User: The target is mitochondrial import inner membrane translocase subunit tim10 from Aspergillus fumigatus.

Target sequence: MSFLFGGPPKMSSAEKIAAAETEVEMVSDMFNRLTESCQKKCIPNDYREGDLNKGESVCLDRCVSKFFEVNIKVSEKMQGEAAQKQGAPGFGM

Starting minibinder: DKSKKEMKREALKWISDMKSRLRSFILDIIEEVEGDDDMFEEASALLSRAEAIFGALESKVNEAFA

Modelled complex:
């Protein structure tokens, strides 16, 4: 049985701040990717209309829905794999 | 269509769960470092940034699924 440093260690306040910053950066990156991907697919660059038309709104609806569906499914798979398997490659030696 | 309404609910729940956990974690840090001005400012700024990001994310989901 191996002792993982990721068990119940006492994190310093500075380490907790760094971990929180990492999580904020990951969420910020997710938001940027969502915004960039959906705008790029759904809104023409030289479009002069001030508001979204009906077609653009439907496109954004679908794009955002698919983005979250994929991210939720990936998160569930990663949590499931971590729970059943260790992070080390291979386990038999 | 039922998948669409369900997906909106799940996306908002997922965002809310992440927001709640991160907010609690940062608030606990802020309490721990109240006596350290530098760390208090850093943790407080991080909370403000996280709140803004989650607010923007919730707005995008609400607009997209309106």
């Amino acid at each position: 049985m191996s002792f993982l440093f990721g068990g119940p260690p006492k994190m310093s306040s500075a380490e907790k701040i760094a971990a929180a910053e990492t999580e904020v950066e990951m969420v910020s990156d997710m938001f940027n990717r969502l915004t960039e991907s959906c705008q790029k697919k759904c809104i023409p660059n030289d479009y002069r209309e001030g508001d979204l038309n009906k077609g653009e709104s439907v496109c954004l609806d679908r794009c955002v829905s698919k983005f979250f569906e994929v991210n939720i499914k990936v998160s569930e798979k990663m949590q499931g794999e971590a729970a059943q398997k260790q992070g080390a490659p291979g386990f038999g030696m | 269509d039922k998948s669409k309404k369900e997906m909106k609910r799940e996306a908002l729940k997922w965002i809310s769960d992440m927001k709640s956990r991160l907010r609690s974690f940062i608030l606990d840090i802020i309490e721990e470092v109240e006596g350290d001005d530098d760390m208090f400012e850093e943790a407080s700024a991080l909370l403000s940034r996280a709140e803004a990001i989650f607010g923007a994310l919730e707005s995008k989901v609400n607009e997209a699924f309106a």

Model: Every structure and outcome here is computed, not measured.

User: Suppose I introduce Trp14Phe and Glu51Asp. The binder's Trp14 lies against target Met30, Phe68, Asn71 and Ile72, while its Glu51 has no lasting contact. What happens to predicted binding?

Model: Predicted binding increases, and this design becomes the baseline. In the first helix, Phe14 keeps target Phe68, Asn71 and Ile72 and trades Met30 for Ser75. Binder Met18 picks up target Met30, so the smaller ring may let its neighbours settle differently. Asp51 stays off the interface, but neither substitution is tested alone.

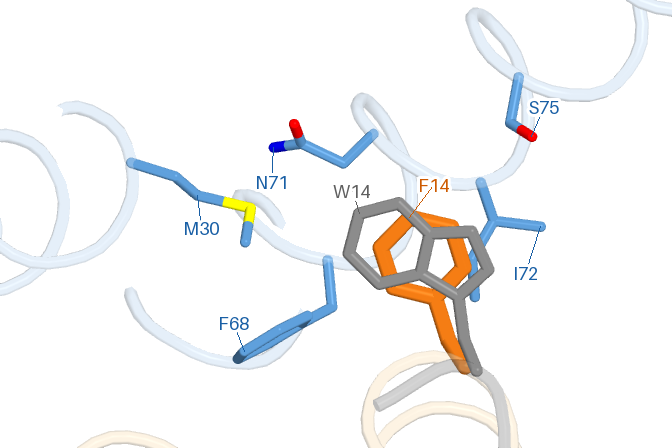
Trp14Phe, with the old side chain gray, the new one orange, and target Met30, Phe68, Asn71, Ile72 and Ser75 blue. Throughout, dashed lines are the polar contacts of just the one model drawn; some don't hold up in repeat predictions, and the text doesn't count them.

User: Is a design with Gly35Leu, Glu42Gln and Phe65Met predicted to bind more tightly or more loosely? Binder Gly35 has no stable contact, Glu42 touches target Ile17 near Glu21, and Phe65 rests on target Ser65.

Model: Slightly more tightly, by prediction, so all three carry forward. Leu35, in a loop, grazes target Ser13 and Ile17, Gln42 brushes Ile17, and Met65 keeps Ser65. Removing a negative charge beside target Glu21 plausibly helps.

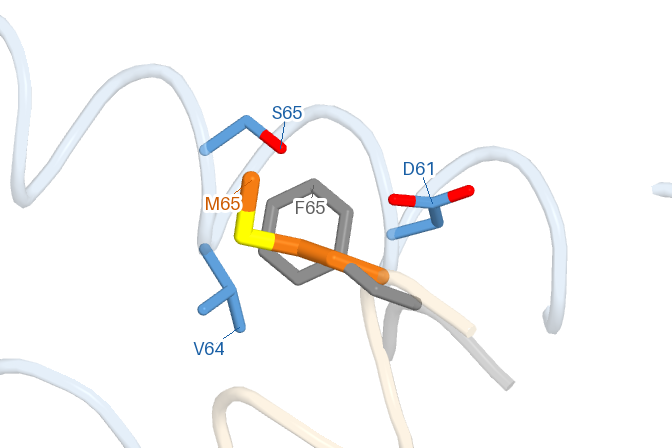
Phe65Met beside target Asp61, Val64 and Ser65.

User: What would you expect from Met39Glu, Ile53Pro and Met65Leu? Binder Met39 covers target Ala14 and Ile17, Ile53 meets target Val27 and Ser28, and Met65 touches target Ser65.

Model: Much weaker binding is expected, and the baseline stays. The prediction cannot place the binder reliably, so new contacts are unknown. Proline may disrupt the second helix, and glutamate brings charge to a nonpolar patch.

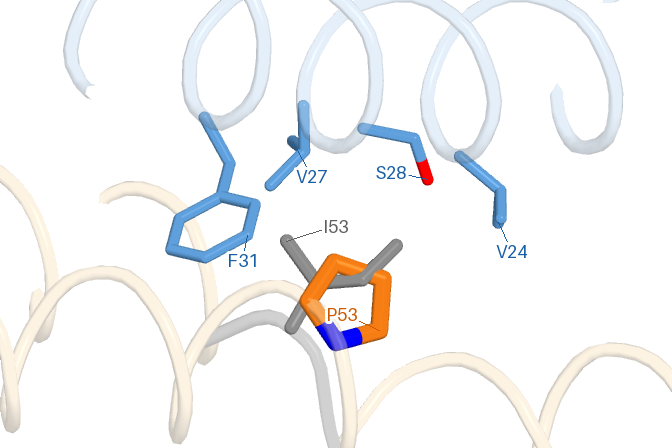
Ile53Pro with target Val24, Val27, Ser28 and Phe31.

User: What if Gln42Tyr and Arg49Phe are applied? In the binder's second helix, Gln42 skims target Ile17 and Arg49 leans on target Val24.

Model: Expect far weaker binding, so neither is kept. No dependable arrangement emerges. Two rigid rings may fit poorly where flexible polar chains can bend toward water.

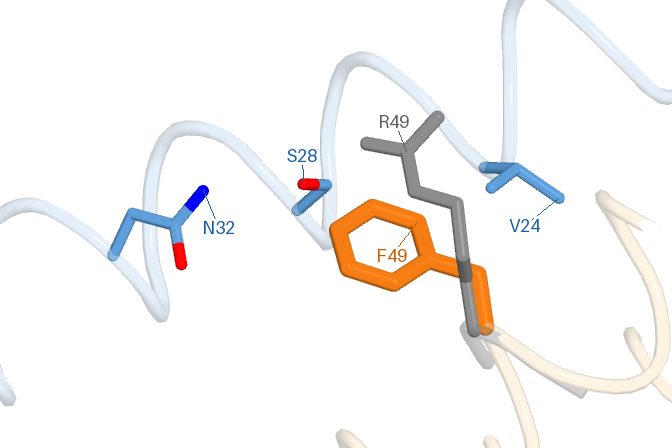
Arg49Phe near target Val24, Ser28 and Asn32, with the old binder overlaid on the new pose.

User: Is Leu35Phe with Met65Gln an upgrade? Both sit in binder loops, Leu35 grazing target Ser13 and Ile17, and Met65 resting on target Ser65.

Model: No, it's a predicted downgrade, and the baseline holds. Phe35 finds no steady partner, while Gln65 makes a backbone hydrogen bond with target Asp61. Binder Met18 and Arg21 gain contacts near the target's ends, but Met7 loses target Glu69 and Phe25 loses target Lys16 and Ala19. The gains may not repay the lost packing.

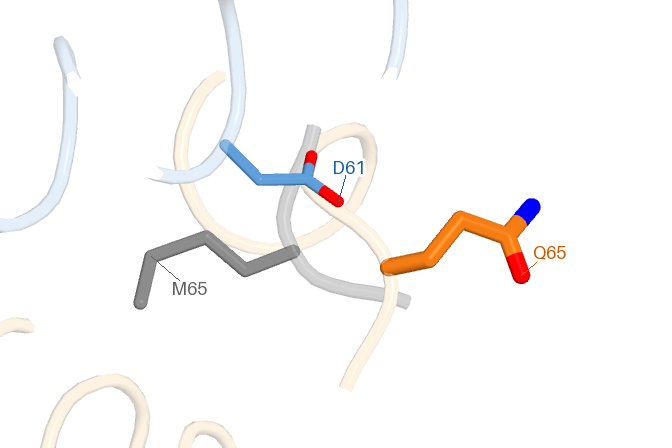
Met65Gln and target Asp61, with the old binder overlaid on the new pose.

User: What's the verdict on Ile53Asp and Lys60Ile? Binder Ile53 sits against target Val27 and Ser28, and Lys60 just reaches target Leu34 and Thr35.

Model: No real change in predicted binding, so neither is adopted. Asp53 hydrogen-bonds to target Ser28 but gives up Val27. Ile60 nestles among target Phe31, Leu34 and Val64. A hydrophobic gain at one position may cancel a loss at the other.

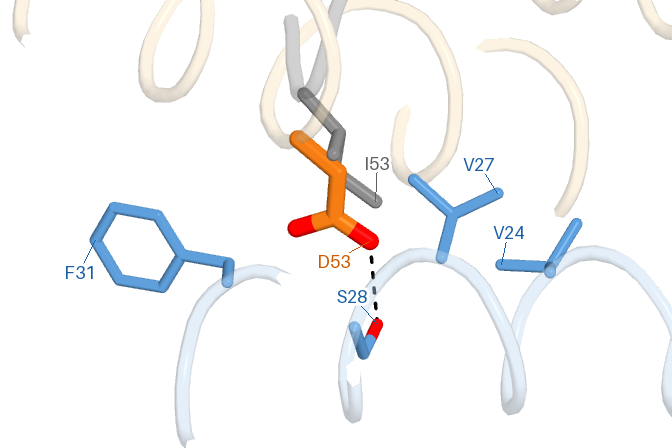
Ile53Asp facing target Val24, Val27, Ser28 and Phe31.

User: What happens with Phe14Tyr and Ile29Asp? Binder Phe14 contacts target Phe68, Asn71, Ile72 and Ser75, and Ile29 lies along target Lys16 and Ile17.

Model: Predicted binding drops sharply, and both are discarded. The binder's placement is uncertain. Aspartate could pair with target Lys16 but would cover Ile17 poorly, and tyrosine's hydroxyl may be costly to bury. Either could be responsible.

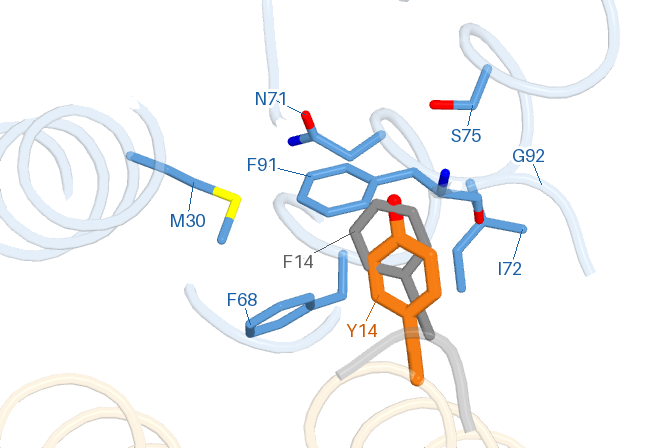
Phe14Tyr among target Met30, Phe68, Asn71, Ile72 and Ser75.

User: Is predicted binding tighter or looser with Met7Lys, Phe54Val and Leu57Met? The original residues touch target Glu69, Val27 and Phe31, respectively.

Model: Much looser in the prediction, leaving the baseline unchanged. There is no trustworthy complex to inspect. Valine may leave a gap by target Val27 and suits helices less well. Any attraction between Lys7 and target Glu69 appears insufficient to compensate.

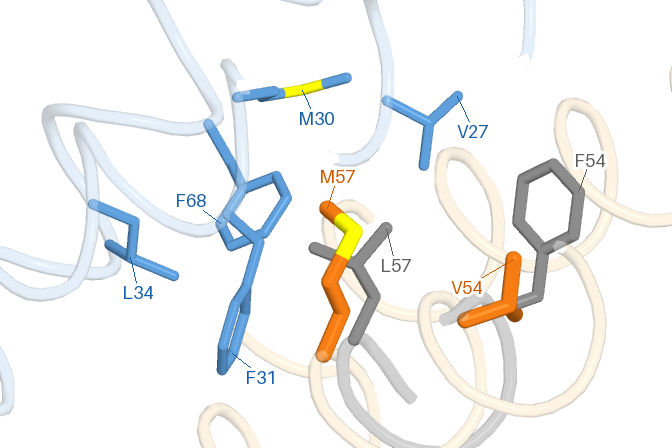
Leu57Met and Phe54Val with target Val27, Met30, Phe31, Leu34 and Phe68.

User: What would Met7Thr with Leu57Met do, if anything? Binder Met7 again starts on target Glu69, and Leu57 on target Phe31.

Model: It is predicted to weaken binding, so the baseline stands. Thr7 touches target Ser65 instead, Met57 spans target Val27 and Phe31, and binder Asp1 comes near target Glu69. That repulsion, or threonine's shorter reach, may outweigh the added packing, though Met57 could also carry a cost.

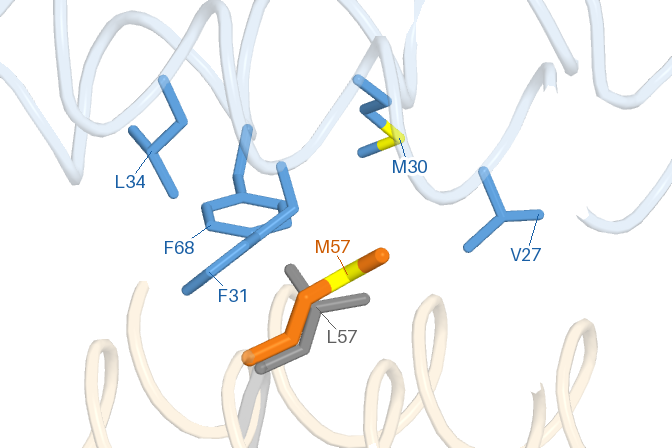
Leu57Met beside target Val27, Met30, Phe31, Leu34 and Phe68.

User: What should I expect from Met39Glu, Ser44Thr and Ile53Asp? Binder Met39 meets target Ala14 and Ile17, Ser44 has no regular partner, and Ile53 meets target Val27 and Ser28.

Model: Expect much weaker binding, with nothing carried forward. The modelled position is too doubtful to give contacts. Replacing two hydrophobic contact residues with acids is a likelier cause than the mild substitution at position 44.

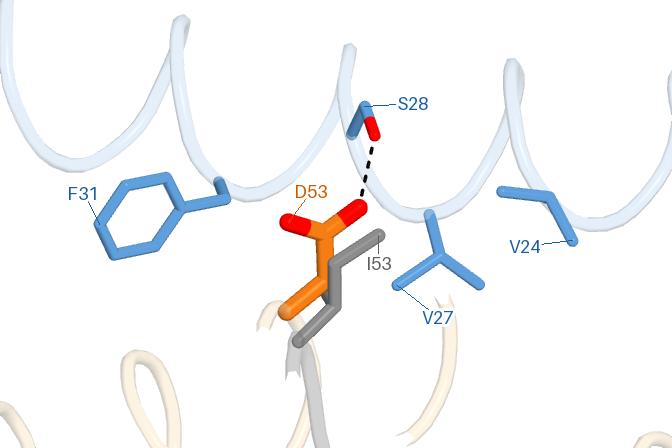
Ile53Asp alongside target Val24, Val27, Ser28 and Phe31.

User: Is Ala56Gly with Lys60Ile an upgrade? Binder Ala56 rests on target Phe31, while Lys60 only brushes target Leu34 and Thr35.

Model: Yes, a large predicted upgrade, and it becomes the baseline. Gly56 hardly reaches target Phe31, but Ile60 fits against Phe31, Leu34 and Val64. A branched hydrophobic side chain likely suits that patch better than lysine, and this time binder Ile53 remains. Glycine's share cannot be separated.

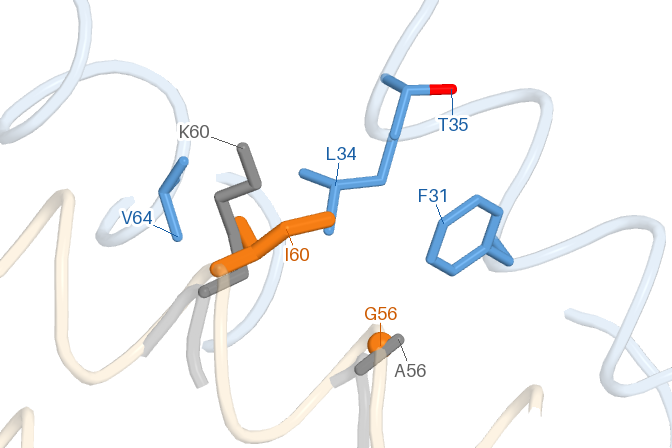
Lys60Ile and Ala56Gly with target Phe31, Leu34, Thr35 and Val64.

User: What's the verdict on Met39Glu and Ile53Asp in this baseline? Binder Met39 still covers target Ala14 and Ile17, and Ile53 target Val27 and Ser28.

Model: Unfavorable: far weaker predicted binding, so both are dropped. Glu39 keeps target Ile17 but loses Ala14. Asp53 hydrogen-bonds to target Ser28 but loses Val27. That bond probably cannot pay for the lost packing and for drawing charged groups out of water.

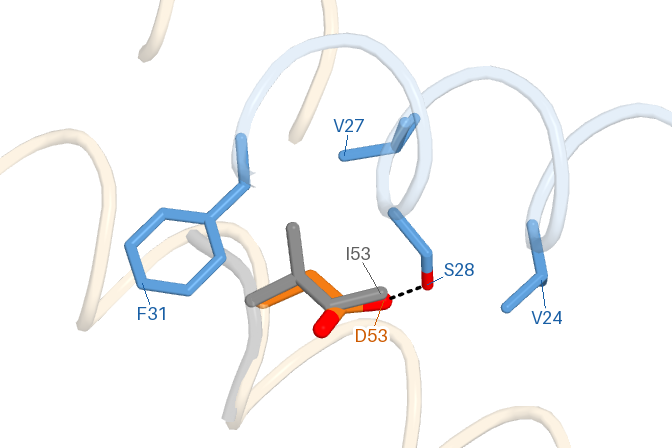
Ile53Asp opposite target Val24, Val27, Ser28 and Phe31.

User: What happens if I introduce Arg21Met and Leu22Val? In the binder's first helix, Arg21 grazes target Phe91 and Leu22 presses against target Glu23 and Val24.

Model: Computed binding falls steeply, and the baseline remains. No clear docking position results. Valine may be too short to stand in for leucine, although losing arginine could matter too.

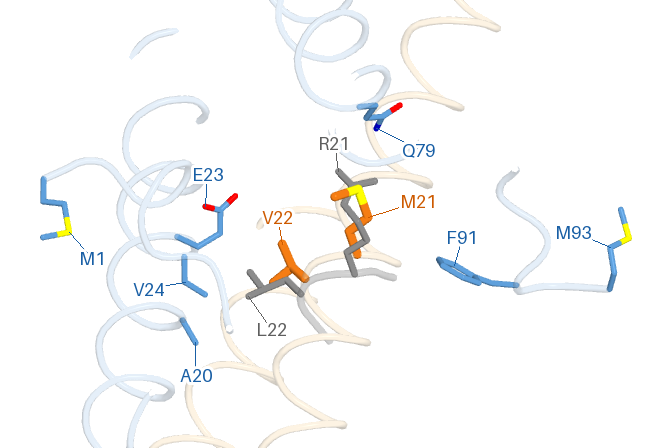
Leu22Val and Arg21Met with target Ala20, Glu23, Val24, Phe91 and Met93.

User: Are Arg21Ser and Ile53Asp expected to tighten or loosen binding? Binder Arg21 lightly touches target Phe91, and Ile53 lies on target Val27 and Ser28.

Model: They are predicted to loosen it greatly, and neither is kept. The complex is too uncertain to explain why. Asp53 may again sacrifice hydrophobic packing, while serine may destabilize the first helix.

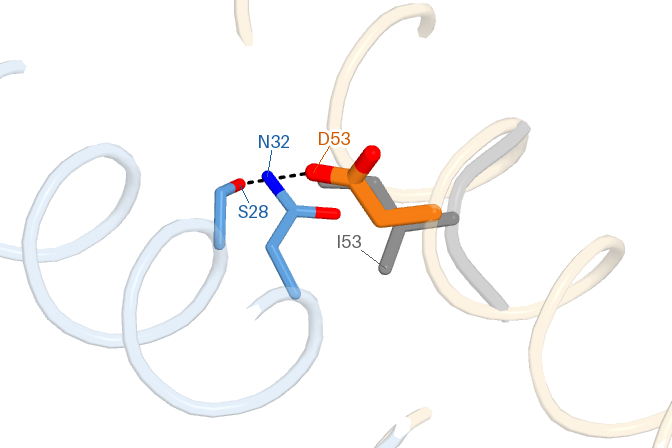
Ile53Asp near target Ser28 and Asn32, with the old binder overlaid on the new pose.

User: Which design is best overall?

Model: The one carrying Trp14Phe, Gly35Leu, Glu42Gln, Glu51Asp, Ala56Gly, Lys60Ile and Phe65Met. It is predicted to bind far better than the start, with moderate confidence in its interface.

Its sequence: DKSKKEMKREALKFISDMKSRLRSFILDIIEEVELDDDMFEQASALLSRADAIFGGLESIVNEAMA

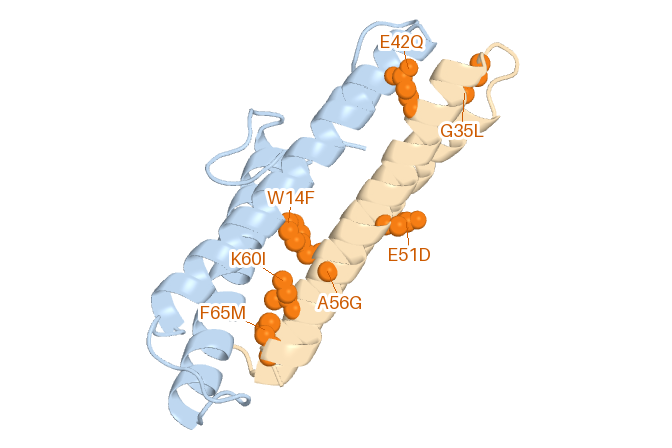
The whole final complex, with the target pale blue, the binder pale orange and the substituted side chains as orange spheres.

User: What does this target want from a binder?

Model: The predictions favor a long hydrophobic face across two helices. The clearest gains come in designs placing isoleucine at binder position 60, against target Phe31, Leu34 and Val64, and phenylalanine at 14, against target Phe68 and Ile72. Substitutions always come in groups, so individual roles are inferred.

The predictions also favor keeping binder Ile29 and Met39 over target Ile17, Leu22 on target Val24, Ile53 and Phe54 on target Val27, and Leu57 on target Phe31. At the ends of this face, binder Lys4 and Glu32 form salt bridges with target Asp61 and Lys16, and a neutral residue at 42 may suit target Glu21.

They disfavor designs with acids at binder positions 29, 39 or 53, proline in the second helix, aromatic rings at both 42 and 49, or shorter side chains at 7, 22 or 54. No design that trades hydrophobic packing for a hydrogen bond is predicted to come out ahead.